Reading a Binder Interface, Step by Step: A Minibinder Against a Sel1 Repeat Family Protein

The target is a Sel1 repeat family protein from Cyanophyceae; the sequence used may be only one domain of it.

Target sequence: MSHSDSIAPLPGQREFEAGKYDRALPLLLPVAQDGHAEAQCMIGCIYQLGLGSAAPDFHEAIAWYRRAAALGYGVASNNLAGMYLSGSGVPVDRDRARQLYEQARSQGFIGGIIDD

Starting binder sequence, the first parent: MLTKKEKIEKIAKYVKELFPDEPMYFLLILIGNIIDGIEPLEKKAKKIKKKILKHPDIKAILED

Folding the sequences together gives this model.
Amino acid sequence: MSHSDSIAPLPGQREFEAGKYDRALPLLLPVAQDGHAEAQCMIGCIYQLGLGSAAPDFHEAIAWYRRAAALGYGVASNNLAGMYLSGSGVPVDRDRARQLYEQARSQGFIGGIIDD
Amino acid sequence: MLTKKEKIEKIAKYVKELFPDEPMYFLLILIGNIIDGIEPLEKKAKKIKKKILKHPDIKAILED
Repeated sequence: MSHSDSIAPLPGQREFEAGKYDRALPLLLPVAQDGHAEAQCMIGCIYQLGLGSAAPDFHEAIAWYRRAAALGYGVASNNLAGMYLSGSGVPVDRDRARQLYEQARSQGFIGGIIDD
Repeated sequence: MLTKKEKIEKIAKYVKELFPDEPMYFLLILIGNIIDGIEPLEKKAKKIKKKILKHPDIKAILED
């Protein structure tokens, strides 16, 4: 029979979704350092919003999102685009944000657009 | 008075139930942008924002 459990949460994902960010971060870091794009994106989110005990660190968030986006992870491109809209760690740049949203779309993050 | 972090964490419980198939890190960032008054450019985020803002408990948290 098929072994279809590849959708099981990655290390730290359960903690992240439960809001236990101080526990999630050390579990996510090794897999993110090994090139796991979703873990990189979760770490970027923690630093962008200052979740858990940390204050926001926009420079760290951008670095992690860029790594995940370079691996083709569309959610990371989407989140990075939002940082250009808000000027968080970078100057506000609406044209760059639009380019990153288009990149996210090409990377599979289409926002559920069917028509309209 | 709630901080931005506290608002995000309180709203996160509702959006997890409203959008169980969306990545939580996408939803958290969208909530942060809503708090900061940043309008999403893409259609999916606009639709999610509209649903979030219609929820009376979420509106109460945002207005705190």

The structures and the binding effects described here are all computed predictions; none of them was measured in a laboratory.

Step 1. Lys43 of the binder lies on helix 3. Answer with up, down, or flat: how does the p.Lys43Met variant affect binding relative to the parent? Prediction: Flat. The starting design stays the parent. Lys43 only grazes Asp116 of the target, and Met43 has no lasting contact with the target at all. Elsewhere, the binder's Ile29 loses its packing against target Asn79. Methionine removes a positive charge, but that charge was doing little here, which probably explains why its loss costs nothing noticeable.

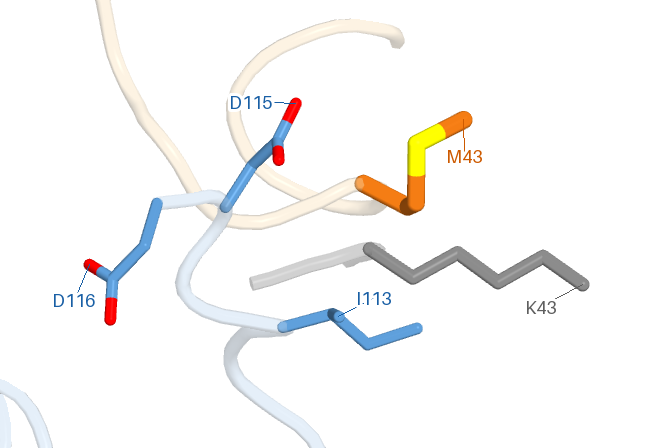
Close-up of p.Lys43Met with target residues Ile113, Asp115 and Asp116; the old side chain is gray, the new one orange and the target's residues blue. In every panel, a dashed line is a polar contact in that particular model; the discussion ignores those that don't recur across predictions.

Step 2. Lys16 sits on helix 1 of the binder. How would p.Lys16His change the parent's interaction with the target? Prediction: It likely wouldn't change it. The parent is kept as it was. Before the mutation, Lys16 makes only a glancing contact with the target's Glu17, and His16 does the same afterwards. Lysine is positively charged and could in principle pair with a glutamate, but no salt bridge appears in the model. With so light a touch on either side of the swap, there is probably little binding here to gain or lose.

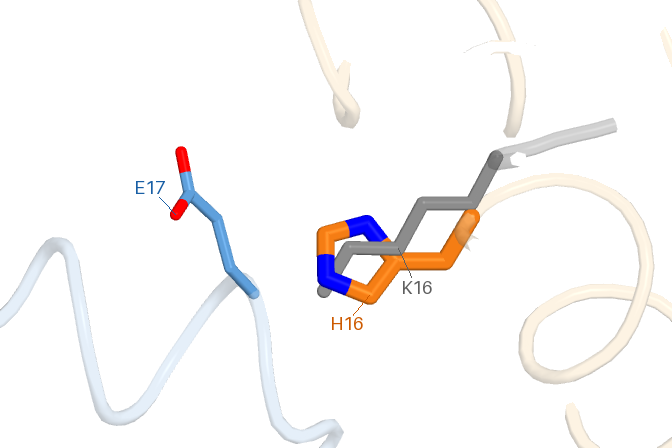
Close-up of p.Lys16His with target residue Glu17.

Step 3. Lys44 is the neighbour of Lys43 on helix 3. Pick the right word for the p.Lys44Tyr variant's binding compared with the parent: stronger, weaker, or neither? Prediction: Neither; about equal. The parent does not change. Lys44 brushes the target's Phe109 and Gly111, while Tyr44 settles more firmly against Gly111. The binder's Glu9, far off on helix 1, also picks up a hydrogen bond from its side chain to the backbone of target Gly52. These look like gains, yet the predicted binding does not move, and the contacts don't say why.

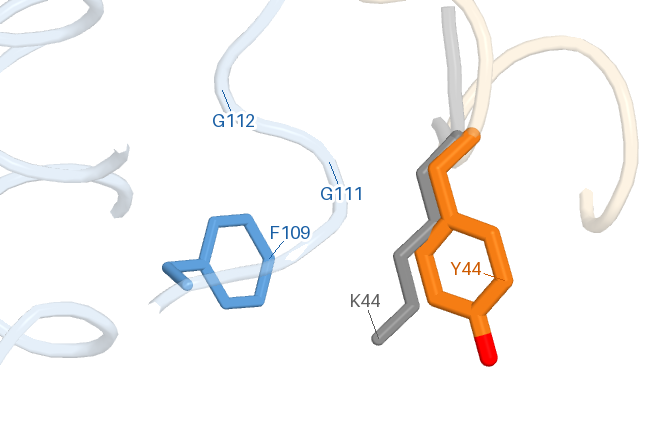
Close-up of p.Lys44Tyr with target residues Phe109, Gly111 and Gly112.

Step 4. Phe26 is on helix 2 of the binder. What verdict would you give p.Phe26Tyr for binding the target, set against the parent? Prediction: Favourable; binding goes up. Tyr26 is carried forward, and this design becomes the parent. The ring keeps its place: both Phe26 and Tyr26 rest on the target's Asn78 and Phe109. The other changes lie nearby. The backbone of the binder's Tyr25 now hydrogen-bonds to target Asn79, Lys43 packs against target Asp115, and Lys46 forms a salt bridge with that same aspartate. A likely reason is that tyrosine stays aromatic, as this spot seems to like, while its hydroxyl adds some polarity beside an asparagine. No hydrogen bond from that hydroxyl is seen, though.

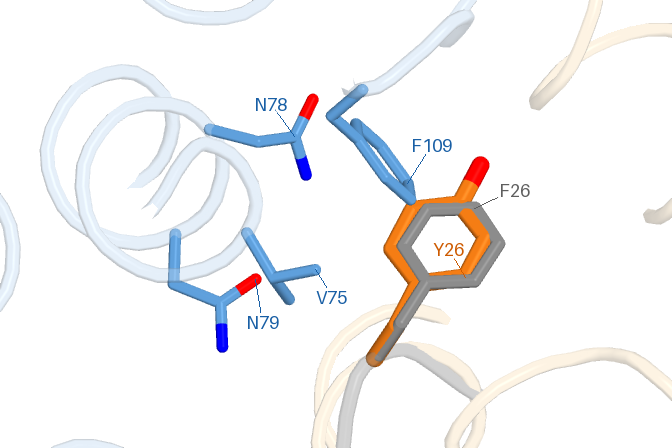
Close-up of p.Phe26Tyr with target residues Val75, Asn78, Asn79 and Phe109.

Step 5. Leu41 lies in the loop between helices 2 and 3 of the binder. Indicate whether p.Leu41Asn raises, lowers, or preserves binding to the target, relative to the parent. Prediction: Lowers it. The mutation is dropped and Leu41 remains. In the parent, Leu41 nestles among the target's Leu85, Tyr101 and Ile114. Asn41 leaves all three and only skims Ile113 and Asp115. Three contacts elsewhere in the binder go as well: the Lys5 hydrogen bond to the backbone of target Ala54, the Tyr25 backbone hydrogen bond to Asn79, and the packing of Tyr26 on Asn78. The probable cause is that a polar amide is a poor replacement for a greasy side chain among hydrophobic neighbours.

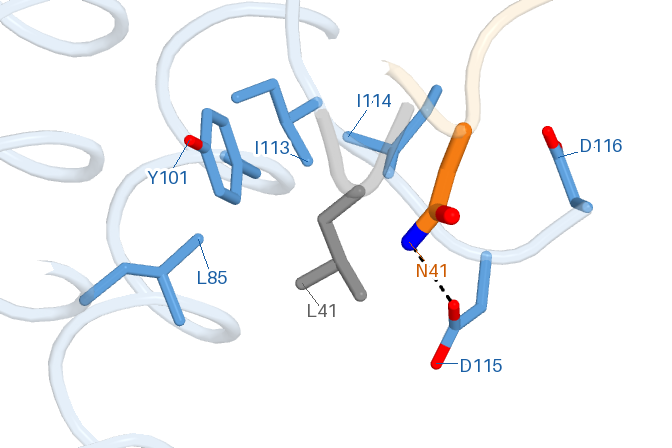
Close-up of p.Leu41Asn with target residues Leu85, Tyr101, Ile113, Ile114, Asp115 and Asp116.

Step 6. Tyr25 sits on helix 2 of the binder, next to Tyr26. Characterise the effect of p.Tyr25Gln on binding to the target, compared with the parent. Prediction: Favourable: binding improves. Gln25 joins Tyr26 in the new parent. Tyr25 touches the target's Phe16, Glu38, Cys41, Met42, Cys45, Tyr73 and Val75, with hydrogen bonds to Glu38 and Tyr73. Gln25 keeps Phe16, the two cysteines and Met42, as well as the hydrogen bond to Tyr73 and the backbone one to Asn79, but gives up Glu38 and Val75. Nearby, the binder's Pro23 moves onto Val75 and Glu42 onto Gly112, while Lys43 and Lys46 let go of Asp115. Glutamine may suit this site because it is slimmer than tyrosine yet can still hydrogen-bond. Even so, the count of contacts falls at this position, so the contacts alone don't account for the gain.

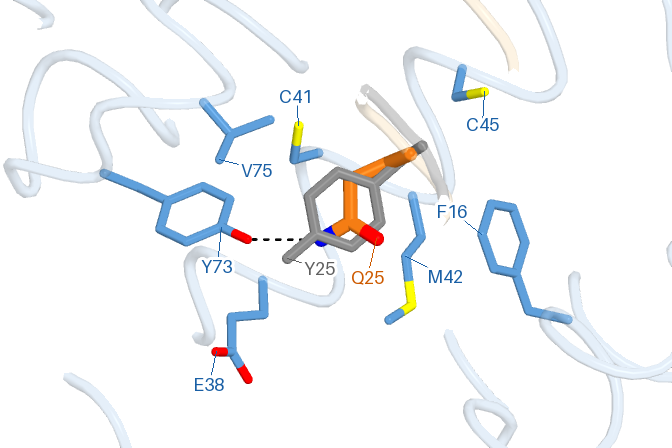
Close-up of p.Tyr25Gln with target residues Phe16, Glu38, Cys41, Met42, Cys45, Tyr73 and Val75.

Step 7. Glu42 follows Leu41 in the binder's loop. Answer with up, down, or flat: how does the p.Glu42Asp variant affect binding relative to the parent? Prediction: Flat. The parent keeps Glu42. The glutamate leans on the target's Gly111 and Gly112; the aspartate makes only passing contact with Gly111, Ile113 and Ile114. Aspartate has the same negative charge on a shorter side chain, which fits the looser contact. Keeping the charge may be what holds the prediction level.

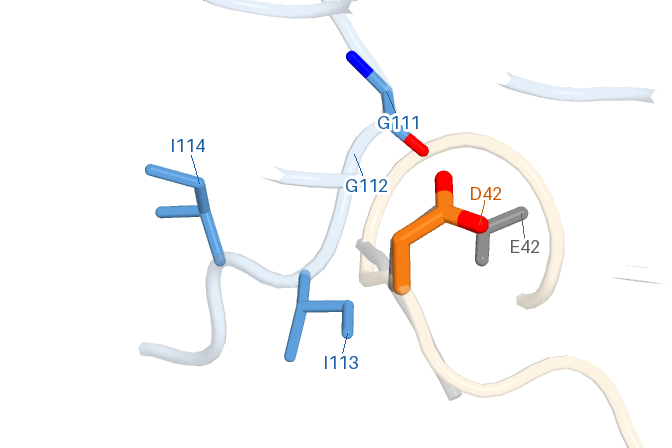
Close-up of p.Glu42Asp with target residues Gly111, Gly112, Ile113 and Ile114.

Step 8. Ile38 is at the start of the same loop. How would p.Ile38Leu change the parent's interaction with the target? Prediction: It likely wouldn't change it. Ile38 stays in the parent. Neither the isoleucine nor the leucine holds a lasting contact with the target in these models, although Ile38 did rest on target Leu85 and Ser86 in the starting design. The two side chains are equally hydrophobic in character and equal in atom count, so a level result is unsurprising.

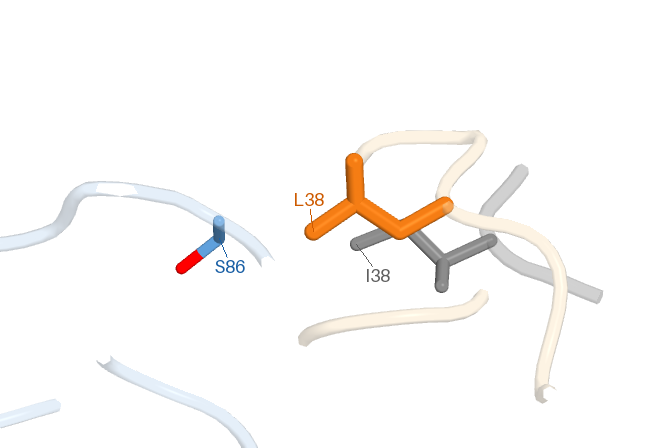
Close-up of p.Ile38Leu with target residue Ser86.

Step 9. Three mutations arrive together: p.Gln25Ala and p.Tyr26Lys on helix 2, and p.Glu42Thr in the loop. Pick the right word for the triple variant's binding compared with the parent: stronger, weaker, or neither? Prediction: Weaker. All three are dropped. Ala25 keeps Phe16 of the target and the backbone hydrogen bond to Asn79, but loses Cys41, Met42, Cys45 and the hydrogen bond to Tyr73. Lys26 swaps Phe109 for Val75. Thr42 has no lasting contact, where Glu42 rested on Gly111 and Gly112. The binder's Leu41 does gain packing on target Tyr101. The likeliest general reason is lost side-chain contact, since alanine is too small to reach what glutamine reached. The three were changed at once, so the drop can't be assigned to any one of them.

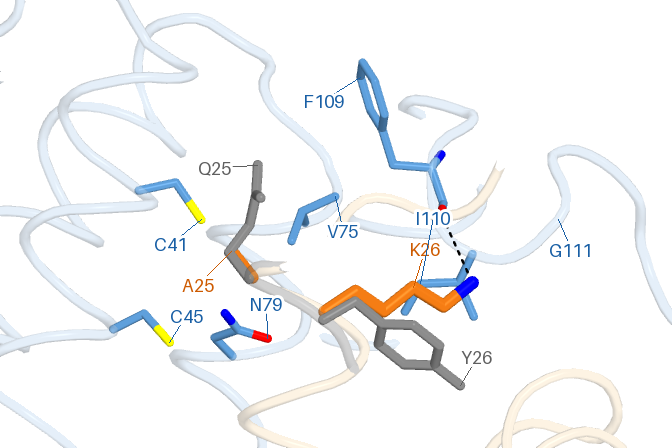
Close-up of p.Gln25Ala and p.Tyr26Lys with target residues Cys41, Cys45, Val75, Asn79, Phe109, Ile110 and Gly111.

Step 10. Lys44 on helix 3 comes up again, now in the current parent. What verdict would you give p.Lys44Gln for binding the target? Prediction: Neutral; binding is flat. Lys44 is retained. The lysine only skims the target's Phe109 and Ile110. Gln44 packs on Gly111 and its side chain hydrogen-bonds to that residue's backbone. On paper that is a better contact, but the predicted binding stays level. One possibility is that losing the positive charge offsets the new bond; the contacts don't settle it.

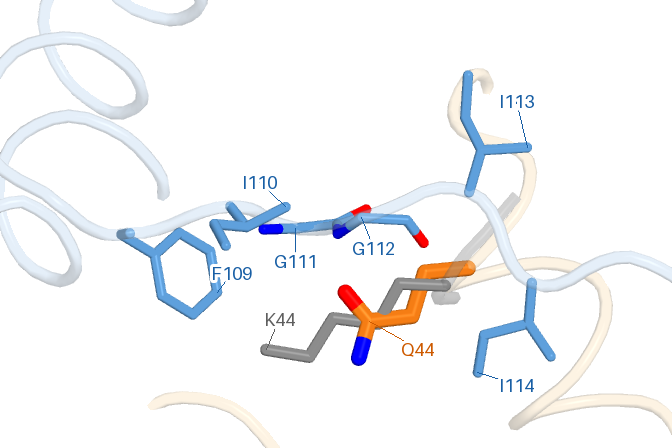
Close-up of p.Lys44Gln with target residues Phe109, Ile110, Gly111, Gly112, Ile113 and Ile114.

Step 11. Lys43 on helix 3 also returns. Indicate whether p.Lys43Arg raises, lowers, or preserves binding to the target, relative to the parent. Prediction: Preserves it. The parent goes on with Lys43. Here the lysine packs on the target's Asp116 and forms a salt bridge with it, whereas Arg43 loses both and merely touches Ile113. Arginine carries the same positive charge, so the lost pairing isn't a matter of charge. That binding holds level suggests this salt bridge contributes little.

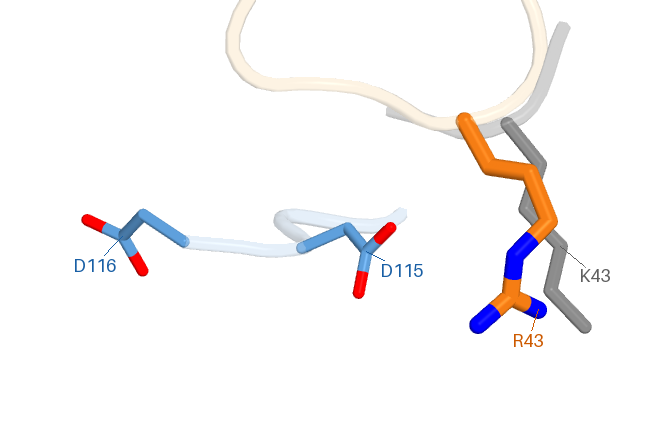
Close-up of p.Lys43Arg with target residues Asp115 and Asp116.

Step 12. The same position takes an aromatic side chain. Characterise the effect of p.Lys43Phe on binding to the target, compared with the parent. Prediction: Neutral: binding is unaltered. Lys43 remains once more. The parent's packing and salt bridge with target Asp116 vanish, and Phe43 finds no lasting partner on the target. Phenylalanine is uncharged and cannot replace a salt bridge, yet nothing measurable is lost in the prediction, which again points to a position that matters little.

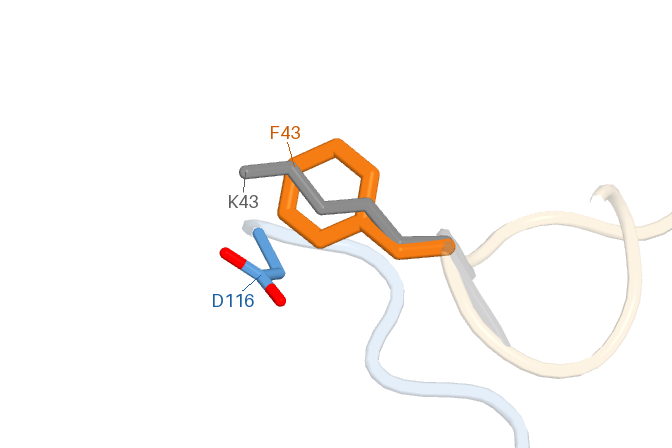
Close-up of p.Lys43Phe with target residue Asp116.

Step 13. Ile8 sits on helix 1 of the binder. Answer with up, down, or flat: how does the p.Ile8Thr variant affect binding relative to the parent? Prediction: Down. Ile8 stays. The isoleucine packs on the target's Leu49; Thr8 has only light contact with Leu49 and Leu51. On helix 2, the binder's Gln25 also loses its packing against target Cys45. Threonine is smaller and more polar than isoleucine, so it probably makes a poorer partner for a leucine.

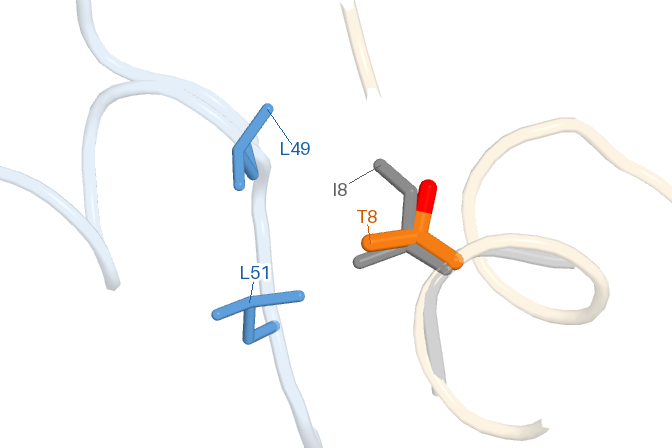
Close-up of p.Ile8Thr with target residues Leu49 and Leu51.

Step 14. Another three mutations come as a set: p.Ile29Val on helix 2, p.Ile38Leu in the loop, and p.Ile48Gln on helix 3. How would the set change the parent's interaction with the target? Prediction: It would strengthen it. All three are carried forward, alongside Gln25 and Tyr26, in a new parent. Val29 keeps the target's Cys45, Gln48 and Asn79 but gives up Leu49. Leu38 now packs on Leu85 and Ser86, where Ile38 had no lasting contact. Position 48 doesn't steadily touch the target before or after. The binder's Leu41 also gains packing on Tyr101. The added hydrophobic contact around the loop is a plausible reason for the gain. However, p.Ile38Leu alone was flat in step 8 on this same parent, so the credit belongs to the set, not to that mutation by itself.

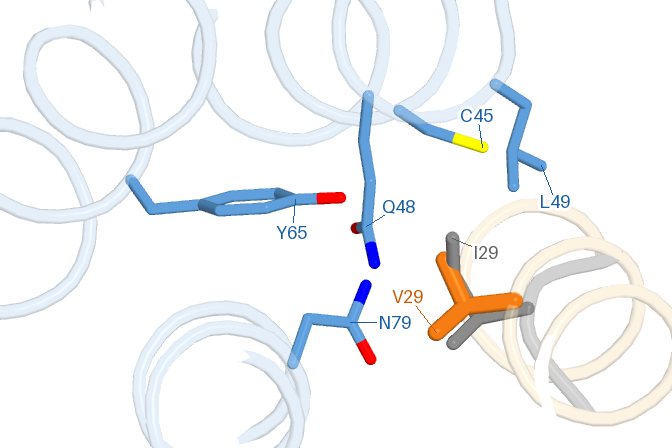
Close-up of p.Ile29Val with target residues Cys45, Gln48, Leu49, Tyr65 and Asn79.

Step 15. p.Lys44Tyr, first seen in step 3, is tried on the new parent. Pick the right word for the variant's binding: stronger, weaker, or neither? Prediction: Neither; about equal. Lys44 is kept. In this parent the lysine packs on the target's Gly111, and its side chain hydrogen-bonds to the backbone of Ile110. Tyr44 keeps the glycine but not the hydrogen bond, and the binder's Tyr26 loses its packing on Asn78. The aromatic ring may make up in surface what it gives away in polar contact.

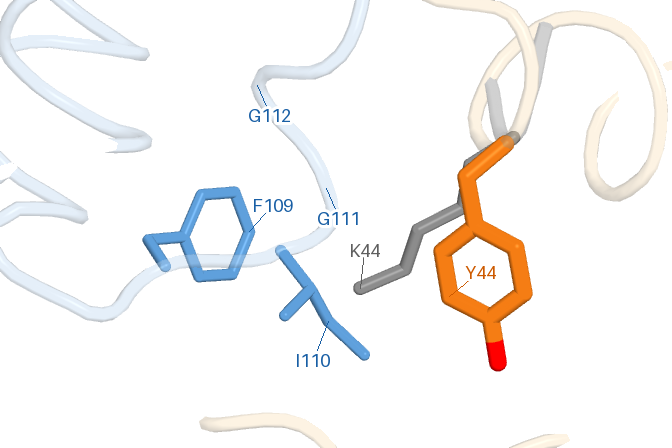
Close-up of p.Lys44Tyr with target residues Phe109, Ile110, Gly111 and Gly112.

Step 16. Three mutations come together: p.Lys4Leu and p.Lys5Arg on helix 1, and p.Glu39Asp in the loop. What verdict would you give the set for binding the target, against the parent? Prediction: Unfavourable; binding goes down. None of the three is kept. Lys5 has side-chain hydrogen bonds to the backbone of target Gly50 and Gly52 and packs on Leu51. Arg5 bonds instead to the backbone of Leu51 and gains a salt bridge with Asp22. Leu4 just grazes Leu49, where Lys4 had no lasting contact, and position 39 lightly touches Leu85 either way. Elsewhere, Ile8 gains Leu51, but Lys44 loses its hydrogen bond to the backbone of Ile110. Arginine is bulkier than lysine, which may disturb a snug fit at the glycines, but the set doesn't show which mutation does the harm.

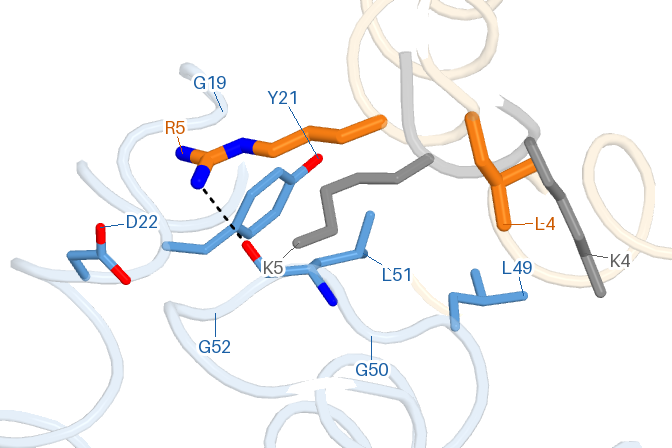
Close-up of p.Lys5Arg and p.Lys4Leu with target residues Gly19, Tyr21, Asp22, Leu49, Gly50, Leu51 and Gly52.

The best design overall is the parent set in step 14. It differs from the start by p.Tyr25Gln, p.Phe26Tyr, p.Ile29Val, p.Ile38Leu and p.Ile48Gln, and it is predicted to bind far better than the starting design, with a confidently modelled interface.

Final binder sequence: MLTKKEKIEKIAKYVKELFPDEPMQYLLVLIGNIIDGLEPLEKKAKKQKKKILKHPDIKAILED

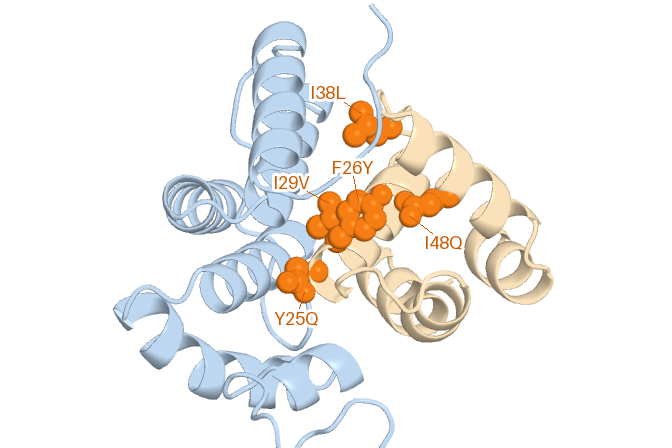
The whole final complex, with the target in pale blue, the binder in pale orange, and the side chains that differ from the start as orange spheres.

What this target wants from a binder

The predictions favor a greasy contact at each end of the interface. At binder position 8, isoleucine against target Leu49 is preferred to threonine; at position 41, leucine against Leu85 and Tyr101 is preferred to asparagine. Polar replacements are best avoided at both.

Between them, helix 2 carries the centre. Position 25 favors glutamine over tyrosine, reaching Phe16, the cysteines and Tyr73. Position 26 favors tyrosine over phenylalanine, beside Asn78 and Phe109. Alanine at 25 and lysine at 26 appeared only in a losing set, so they are suspects rather than proven faults. Valine at 29 and leucine at 38 belong to a winning set, and leucine at 38 did nothing alone.

Lys5, which hydrogen-bonds to the backbone around Gly50 and Gly52, is worth keeping, though the case against arginine rests on a mixed set. At 42, glutamate and aspartate are predicted to do equally well, while threonine was tried only in a losing set.

Positions 16, 43 and 44 tolerated every change tried, even when a salt bridge or hydrogen bond came or went. The predictions therefore favor spending effort on the well-packed positions first, and not judging a mutation by its contacts alone.